Student: Our target is a gluconate 2-dehydrogenase subunit 3 family protein from unclassified Flavobacteriaceae, and the sequence I have may be only one domain of it. The binder is a 71-residue minibinder.
Target sequence: MKRRKAIQTITLGVGGFGLLNYCKSSPKAYHILEEKNQKLVALLTEAILPAKSEEFPTPESRMEFILNQIGGNMSEEDFEGYKQGLDTFQGLVERTFLKPYEALDYDIQNYTIQRALGHPGELGYFMRKNRQWSLRHFMTSERYMTEYLNYEFIPNRYLGCVSA
Starting binder: MEELKKLLEEAKERLKERERALAALEAAGDPDYEEEIFELKLMIPLLEHYIPYLKRQIAEAKEEMKNGGNN

The predicted pose of the binder on its target:
Amino acid sequence: MKRRKAIQTITLGVGGFGLLNYCKSSPKAYHILEEKNQKLVALLTEAILPAKSEEFPTPESRMEFILNQIGGNMSEEDFEGYKQGLDTFQGLVERTFLKPYEALDYDIQNYTIQRALGHPGELGYFMRKNRQWSLRHFMTSERYMTEYLNYEFIPNRYLGCVSA
Amino acid sequence: MEELKKLLEEAKERLKERERALAALEAAGDPDYEEEIFELKLMIPLLEHYIPYLKRQIAEAKEEMKNGGNN
Repeated sequence: MKRRKAIQTITLGVGGFGLLNYCKSSPKAYHILEEKNQKLVALLTEAILPAKSEEFPTPESRMEFILNQIGGNMSEEDFEGYKQGLDTFQGLVERTFLKPYEALDYDIQNYTIQRALGHPGELGYFMRKNRQWSLRHFMTSERYMTEYLNYEFIPNRYLGCVSA
Repeated sequence: MEELKKLLEEAKERLKERERALAALEAAGDPDYEEEIFELKLMIPLLEHYIPYLKRQIAEAKEEMKNGGNN
């Protein structure tokens, strides 16, 4: 059944049938993050590293960037670990504070993120991916690249130290 | 104000419960509970941070009630 439209079709060979099957396996929605969870990730990644999109415009919004990373760059196993870490984080917050993360004051939100970043297992993996994607997205801004590169010949380890 | 005080007392009770649970699980030494131990070790510092935060919020709310008529 051809329920999905094949939007991205790249034809390089004269392989015939094999190229047609390519369209069935390439949608961004392959790894689907539920809308409520997208809102949570957006809040977390903004708290970790504000995008400041008016000052630092980027080709993609924060969530567009992250969803593309999830859909295009994660193995099934990594995505399942990320989702499990997300579920663990929500449960941790609700069992600890009896509130969802969204209802916590900023100070508590920030402290909870910091504790999760250092945690082993899937909880830490989830939060460190959110930090990594936040940093990588921010670094796609042309203004950051221009201003940073003009001042620094130093590796981007400074950004890691500042955000830890 | 009454909500903040309720949250504070509930957080104190949760901290005590989590500390007792952690002590019991560590004393038992059963590796099947390693994940529960890790979660408790995370919850306890979160509650230890939350409780002073709530005390400050209660104190600030008391000041606002005293100063509310001066605004």
What does the site look like?

Tutor: It is a mostly helical patch. The target's Leu92, Phe97, Ile108, Tyr111 and Leu123 give it a greasy character, while its Arg95, Lys99, Asp105, Asp107 and Arg115 add charge. The binder's second helix does most of the work. Its Leu46 sits in the middle, Glu39 pairs with the target's Arg95, and His49 and Tyr53 reach the target's Asp107 and Asp105. On the first helix, Arg14 bonds to the backbone of the target's Thr96. Nothing here is measured: the poses are modelled, and each binding change reflects how favorably a structure predictor rates that variant's interface.

Student: Round one is p.Arg14Asp/p.Leu46Tyr. In the parent sequence, Arg14 also touches the target's Leu98, and Leu46 packs against its Leu92, Thr96, Phe97, Tyr111, Thr112 and Arg115. What happens?

Tutor: Predicted binding is far weaker, so the parent sequence stays. The model no longer settles on a reliable placement, which leaves no new contacts to read. With two mutations made together, the blame can't be divided.

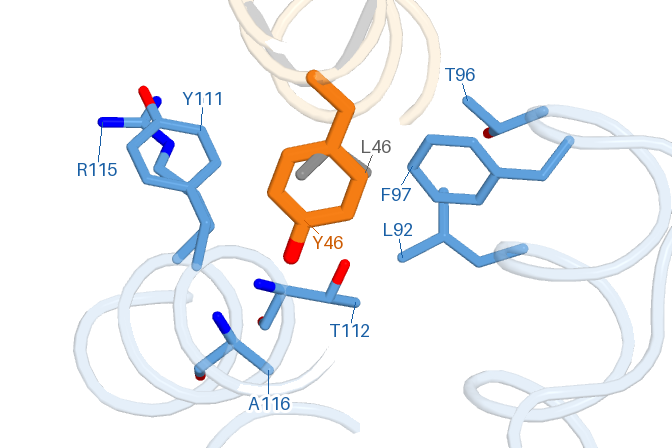
p.Leu46Tyr laid onto the earlier pose, with the old side chain gray, the new one orange and the target's Leu92, Thr96, Phe97, Tyr111, Thr112, Arg115 and Ala116 blue. Throughout, dashed lines are the polar contacts of just the one model drawn; a bond that most other predictions lack is treated as absent in the text.

Student: Next, p.Arg14Tyr/p.Met43Leu. The old Met43 lies against the target's Leu92 and Arg95, and Arg14 has the contacts we just described. How does this pair rank?

Tutor: Much lower than the parent sequence, which is kept. Again the binder has no dependable pose. Tyrosine gives up arginine's positive charge, but whether that matters more than the change at 43 is unknown.

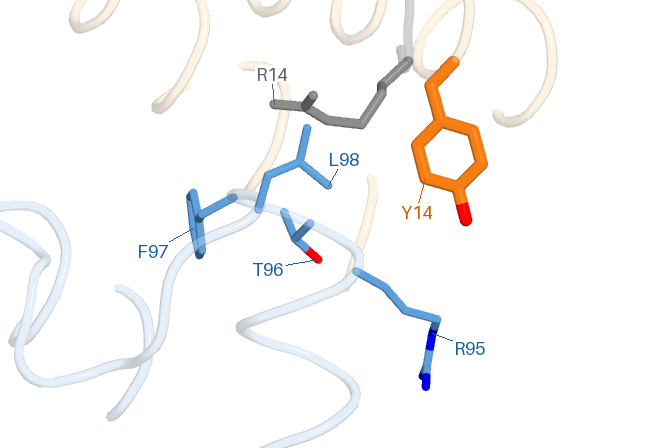
p.Arg14Tyr beside the target's Arg95, Thr96, Phe97 and Leu98.

Student: Now p.Leu46Val alone, a smaller greasy side chain at the central position. Does it hold?

Tutor: Computed binding is essentially unchanged, and the parent sequence stays. Val46 touches the target's Phe97, Ile108, Tyr111 and Arg115, losing Leu92, Thr96 and Thr112. Elsewhere, the binder's Glu39 picks up Leu92 and its Leu42 gains a backbone hydrogen bond to Arg115. Those gains may offset the smaller side chain's losses.

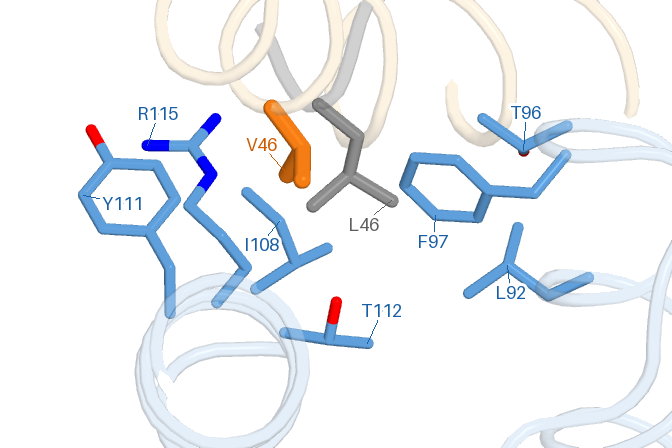
p.Leu46Val among the target's Leu92, Thr96, Phe97, Ile108, Tyr111, Thr112 and Arg115.

Student: The fourth round is p.Arg14Ile/p.Glu39Lys. Arg14 holds the backbone of the target's Thr96, and Glu39 forms a salt bridge with its Arg95. What does the model say?

Tutor: The pair is predicted to destabilize the complex severely, with no trustworthy pose left, so neither mutation is carried forward. Lys39 would set a positive charge near the target's positive Arg95, a plausible cause, though Ile14 changed too.

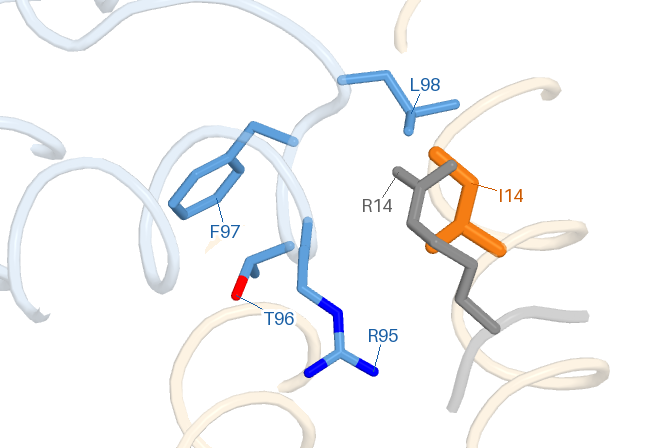
p.Arg14Ile beside the target's Arg95, Thr96, Phe97 and Leu98.

Student: Then p.Leu7Lys/p.Arg14Met. Leu7 only grazes the target's Lys99, while Arg14 keeps its usual contacts. Up or down?

Tutor: Down, clearly but not drastically; the parent sequence remains. Lys7 forms a salt bridge with the target's Asp105, and Met14 now rests on Phe97. However, the hydrogen bond to Thr96's backbone is gone, and the binder's Leu42 loses Arg115. The new salt bridge evidently doesn't make up for the rest.

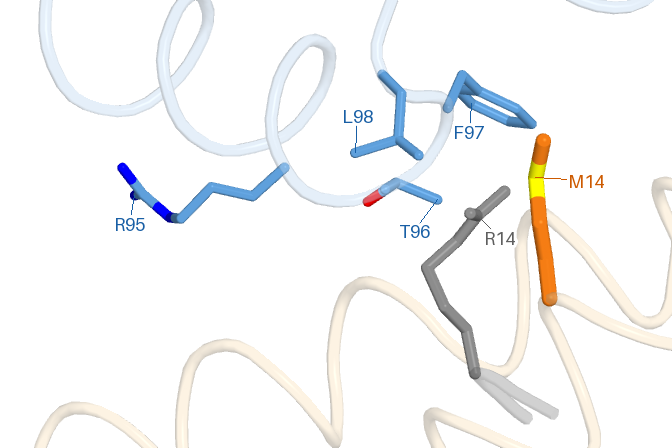
p.Arg14Met beside the target's Arg95, Thr96, Phe97 and Leu98.

Student: What about p.Leu47Phe/p.Tyr53Met? Leu47 packs on the target's Thr96. Tyr53 hydrogen-bonds to Asp105 and lies against Asp105, Asp107 and Ile108.

Tutor: Predicted binding is far weaker, and the pose can't be trusted. We keep the parent sequence. Methionine lacks tyrosine's hydroxyl, so losing the bond to Asp105 may contribute, but the bulkier Phe47 is an equally open suspect.

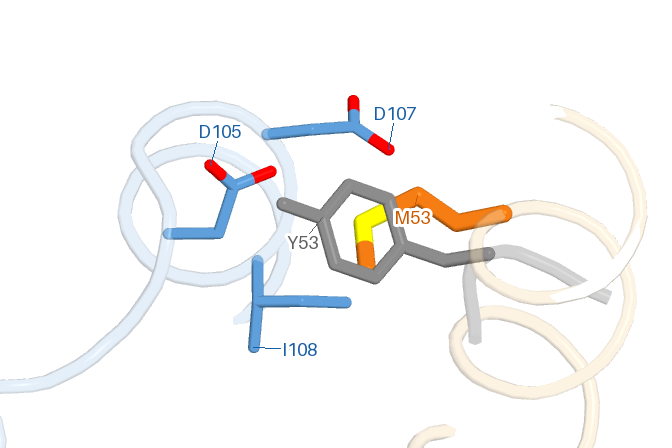
p.Tyr53Met near the target's Asp105, Asp107 and Ile108.

Student: Back to the center with p.Leu46Phe, on its own this time. Leu46 has six target neighbors there. Does an aromatic ring suit them?

Tutor: It ranks far lower, and the model finds no reliable placement. The parent sequence stands. Since the smaller valine was tolerated here, the likely reading is that phenylalanine is too large for this spot.

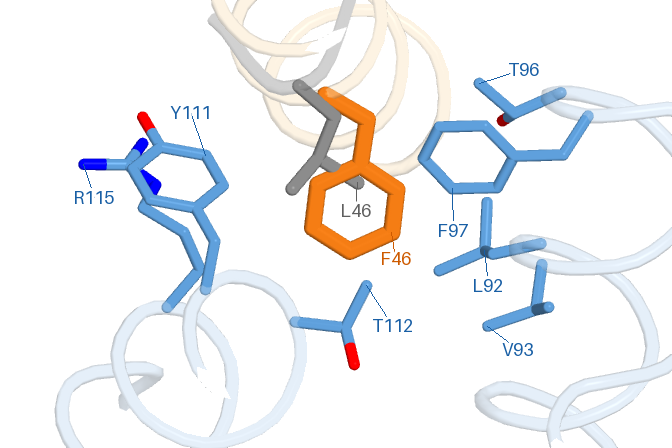
p.Leu46Phe among the target's Leu92, Val93, Thr96, Phe97, Tyr111, Thr112 and Arg115.

Student: Next is p.His49Phe. His49 hydrogen-bonds to the target's Asp107 and packs on Tyr111. What does the swap do?

Tutor: Very little: computed binding stays about level, and the parent sequence is retained. Phe49 keeps Tyr111 and adds Ile108, but drops the bond to Asp107. Probably the greasy contact gained roughly pays for the polar one lost.

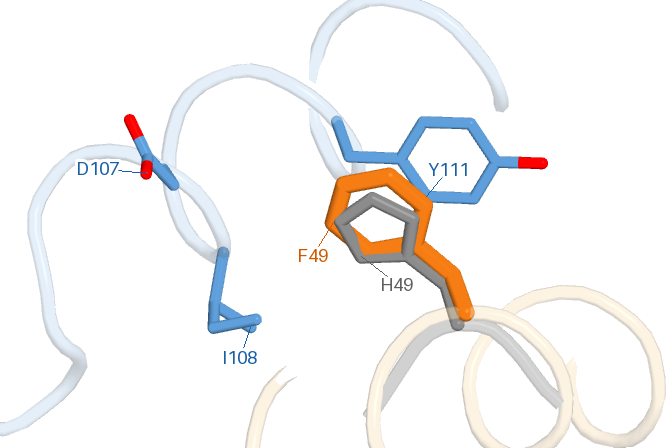
p.His49Phe near the target's Asp107, Ile108 and Tyr111.

Student: Round nine is p.Glu19Arg/p.Pro45Val. Glu19 has no steady contact with the target, and Pro45 packs on its Arg115. How do they fare?

Tutor: Predicted binding is far stronger, so both mutations join the parent sequence. Val45 keeps Arg115 and adds the target's Tyr111, while Arg19 still has no steady contact. The binder's Glu39 gains Leu92 as its Leu46 loses it. Val45's extra greasy contact may help, but the two mutations were never separated.

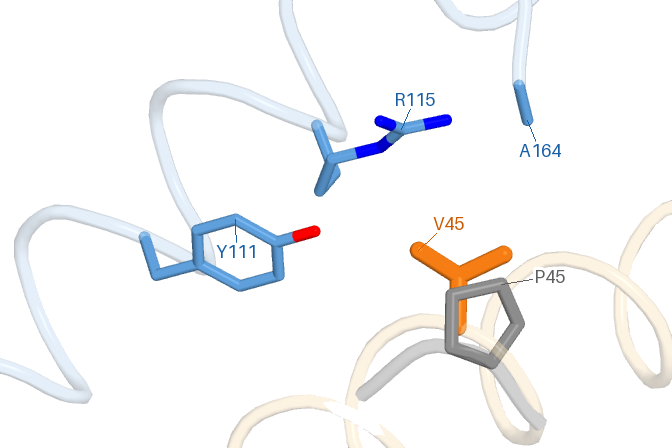
p.Pro45Val near the target's Tyr111, Arg115 and Ala164.

Student: From that new parent sequence comes p.Arg14Glu/p.Arg18Leu. Arg14 touches the target's Thr96 and Leu98, and Arg18 hydrogen-bonds to the backbone of its Arg95. What follows?

Tutor: A large drop in predicted binding; both arginines stay. Glu14 just brushes the target's Arg95, and Leu18 finds no lasting contact. Leucine's side chain cannot hydrogen-bond, which may explain part of the loss, though the share of each mutation is unknown.

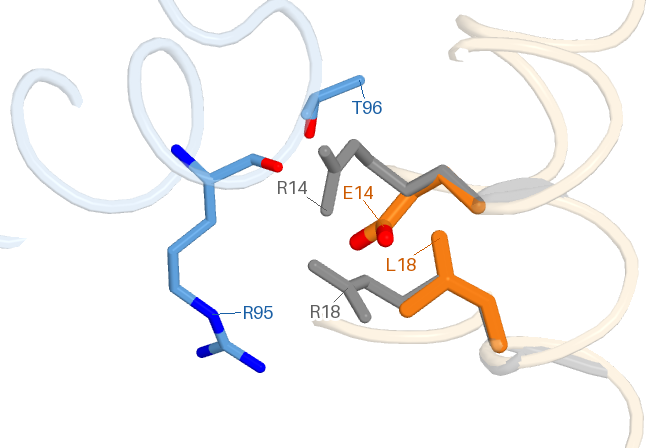
p.Arg14Glu/p.Arg18Leu near the target's Arg95 and Thr96, with the old binder laid onto the new pose.

Student: Now p.Phe38Gln. Phe38 packs on the target's Pro120. Is a polar side chain acceptable there?

Tutor: Yes, it is predicted to stabilize the complex, by a clear margin, and Gln38 enters the parent sequence. It still packs on Pro120, and no other contact changes, so the contacts don't explain the gain.

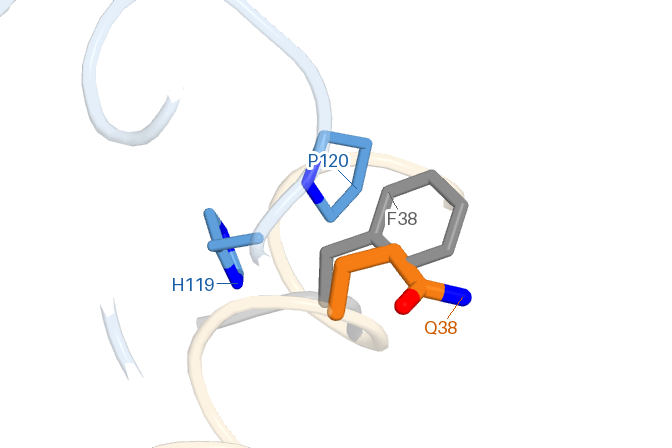
p.Phe38Gln near the target's His119 and Pro120.

Student: Then p.Leu42Ile, two side chains of the same size but different shape. Leu42 packs on the target's Leu92, Arg115, His119 and Leu123. Does the shape matter?

Tutor: It seems to. Computed binding goes down plainly, and Leu42 is kept. Ile42 loses Leu123 but holds the other three. Val45 gains Tyr111 and Leu46 gains Leu92, while Glu39 loses Leu92 and Met43 loses Thr96. The branched side chain probably fills this place less well.

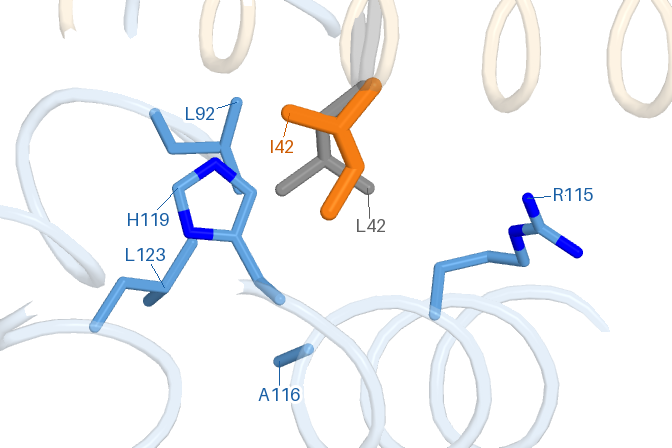
p.Leu42Ile among the target's Leu92, Arg115, Ala116, His119 and Leu123.

Student: Next, p.Arg18Tyr, where the old arginine bonds to the backbone of the target's Arg95. Does tyrosine manage the same?

Tutor: It does, and predicted binding is about the same, so the parent sequence doesn't change. Tyr18 keeps that hydrogen bond, while the binder's Met43 exchanges Thr96 for Arg95. Apparently a side chain able to make the bond is enough, with or without a positive charge.

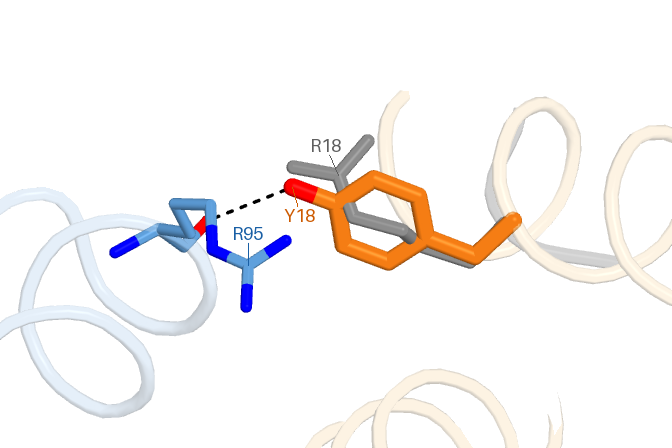
p.Arg18Tyr beside the target's Arg95.

Student: And p.Met43Gln? Met43 now packs on the target's Leu92 and Thr96.

Tutor: No real change in rank, and the parent sequence holds. Gln43 makes only faint contact with Leu92, Arg95 and Thr96. Gln38 loses Pro120 and Leu42 loses Leu123, but Val45 gains Tyr111 and Leu46 gains Leu92, which may balance the account.

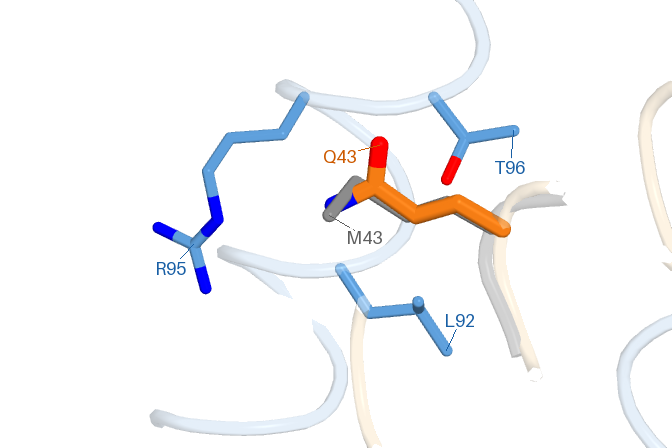
p.Met43Gln near the target's Leu92, Arg95 and Thr96, with the old binder laid onto the new pose.

Student: The following round pairs p.Gln38Leu/p.Met43Asp. Gln38 sits on Pro120, and Met43 on Leu92 and Thr96. Could an acid beside the target's Arg95 pay off?

Tutor: The pair ranks lower, a plain loss, and is dropped. Asp43 does form a salt bridge with Arg95, but the binder's Glu39 loses its own, so the charge pairing has probably moved rather than grown. Leu38 hardly contacts His119 and Pro120, and Leu42 loses Arg115.

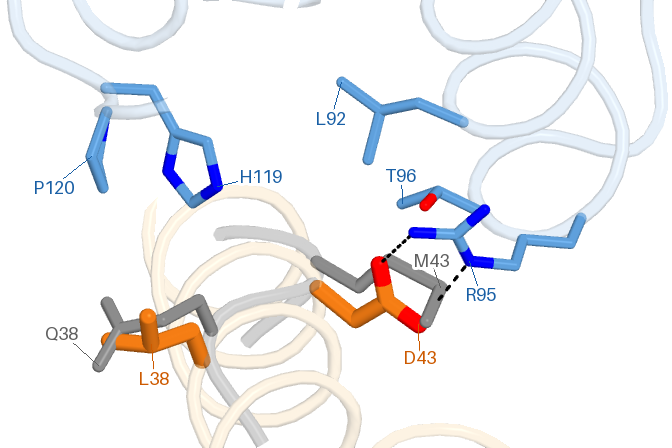
p.Gln38Leu/p.Met43Asp near the target's Leu92, Arg95, Thr96, His119 and Pro120.

Student: Here is p.Arg14Ile again, now without the lysine at 39. Arg14 bonds to Thr96's backbone and packs on Thr96 and Leu98. Does isoleucine alone do harm?

Tutor: Hardly any: computed binding is level with the parent sequence, which stays. Ile14 keeps only Leu98. This casts suspicion on Lys39 in the fourth round, though the parent sequence has changed since then.

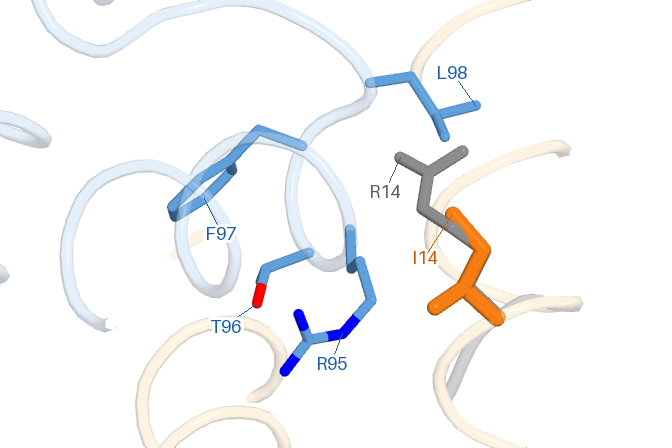
p.Arg14Ile beside the target's Arg95, Thr96, Phe97 and Leu98.

Student: Then p.Leu7Glu, where leucine only grazes the target's Lys99. Does a negative charge help?

Tutor: Predicted binding barely moves, so Leu7 remains. Glu7 forms a salt bridge with Lys99, as opposite charges allow, and the binder's Tyr50 gains a hydrogen bond to the same lysine. Why these add nothing isn't clear from the contacts.

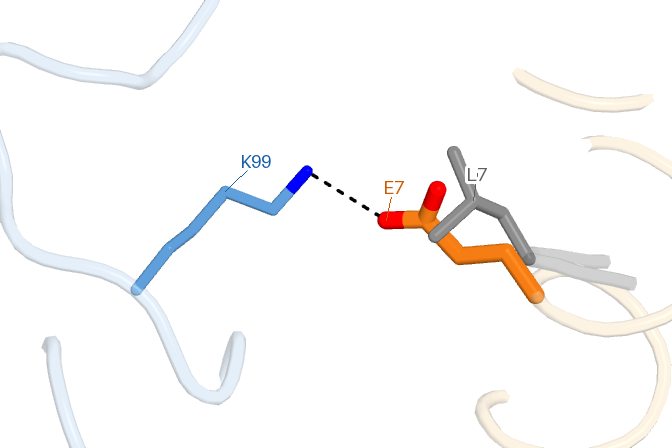
p.Leu7Glu near the target's Lys99.

Student: Now p.Met43Asn/p.Leu47Ser. Met43 covers Leu92 and Thr96, and Leu47 packs on Thr96. What do two small polar side chains do?

Tutor: They are predicted to destabilize the complex badly, so the parent sequence stays. Asn43 hydrogen-bonds to Thr96, and the binder's Arg56 gains a salt bridge with Asp107, but Ser47 scarcely reaches Thr96. Glu39 loses Leu92 and Leu42 loses Leu123. The likely cost is lost greasy contact, shared between the two positions in unknown proportion.

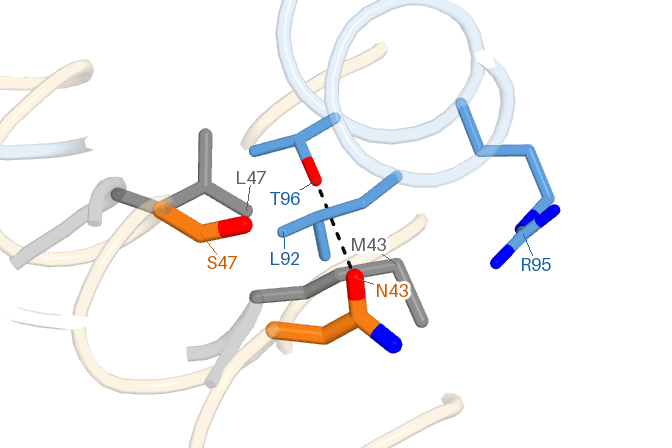
p.Met43Asn/p.Leu47Ser near the target's Leu92, Arg95 and Thr96.

Student: So which design comes out on top?

Tutor: The parent sequence we now hold, carrying p.Glu19Arg/p.Phe38Gln/p.Pro45Val. It is predicted to bind far more strongly than the start, with a confident modelled interface.
Final binder: MEELKKLLEEAKERLKERRRALAALEAAGDPDYEEEIQELKLMIVLLEHYIPYLKRQIAEAKEEMKNGGNN

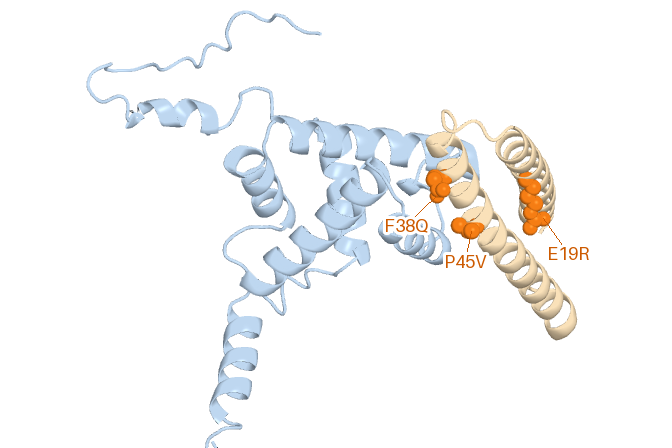
The whole final complex, with the target pale blue, the binder pale orange and the side chains that differ from the start as orange spheres.

Student: What does this target want from a binder, then?

Tutor: The predictions favor a second helix with a snug greasy face. Position 46 wants a mid-sized aliphatic side chain: leucine or valine, not phenylalanine. Position 42 prefers leucine to isoleucine, against the target's Leu92, Arg115, His119 and Leu123. Valine at 45 looks good but arrived with Arg19, so its credit is provisional. Position 38, by Pro120, favors glutamine over phenylalanine.

Around the target's Arg95, keeping Glu39 looks wise, since lysine there appeared only in a failed pair. Position 18 accepts arginine or tyrosine, both of which bond to Arg95's backbone. Position 14 tolerates isoleucine, while its acidic versions appeared only in pairs that did badly. Position 43 takes methionine or glutamine.

Leu47 and Tyr53 are best left alone, though their changes were never tested singly. His49 can become phenylalanine at little predicted cost. Above all, avoid oversized rings at the center, and don't count on a new salt bridge to repay lost packing.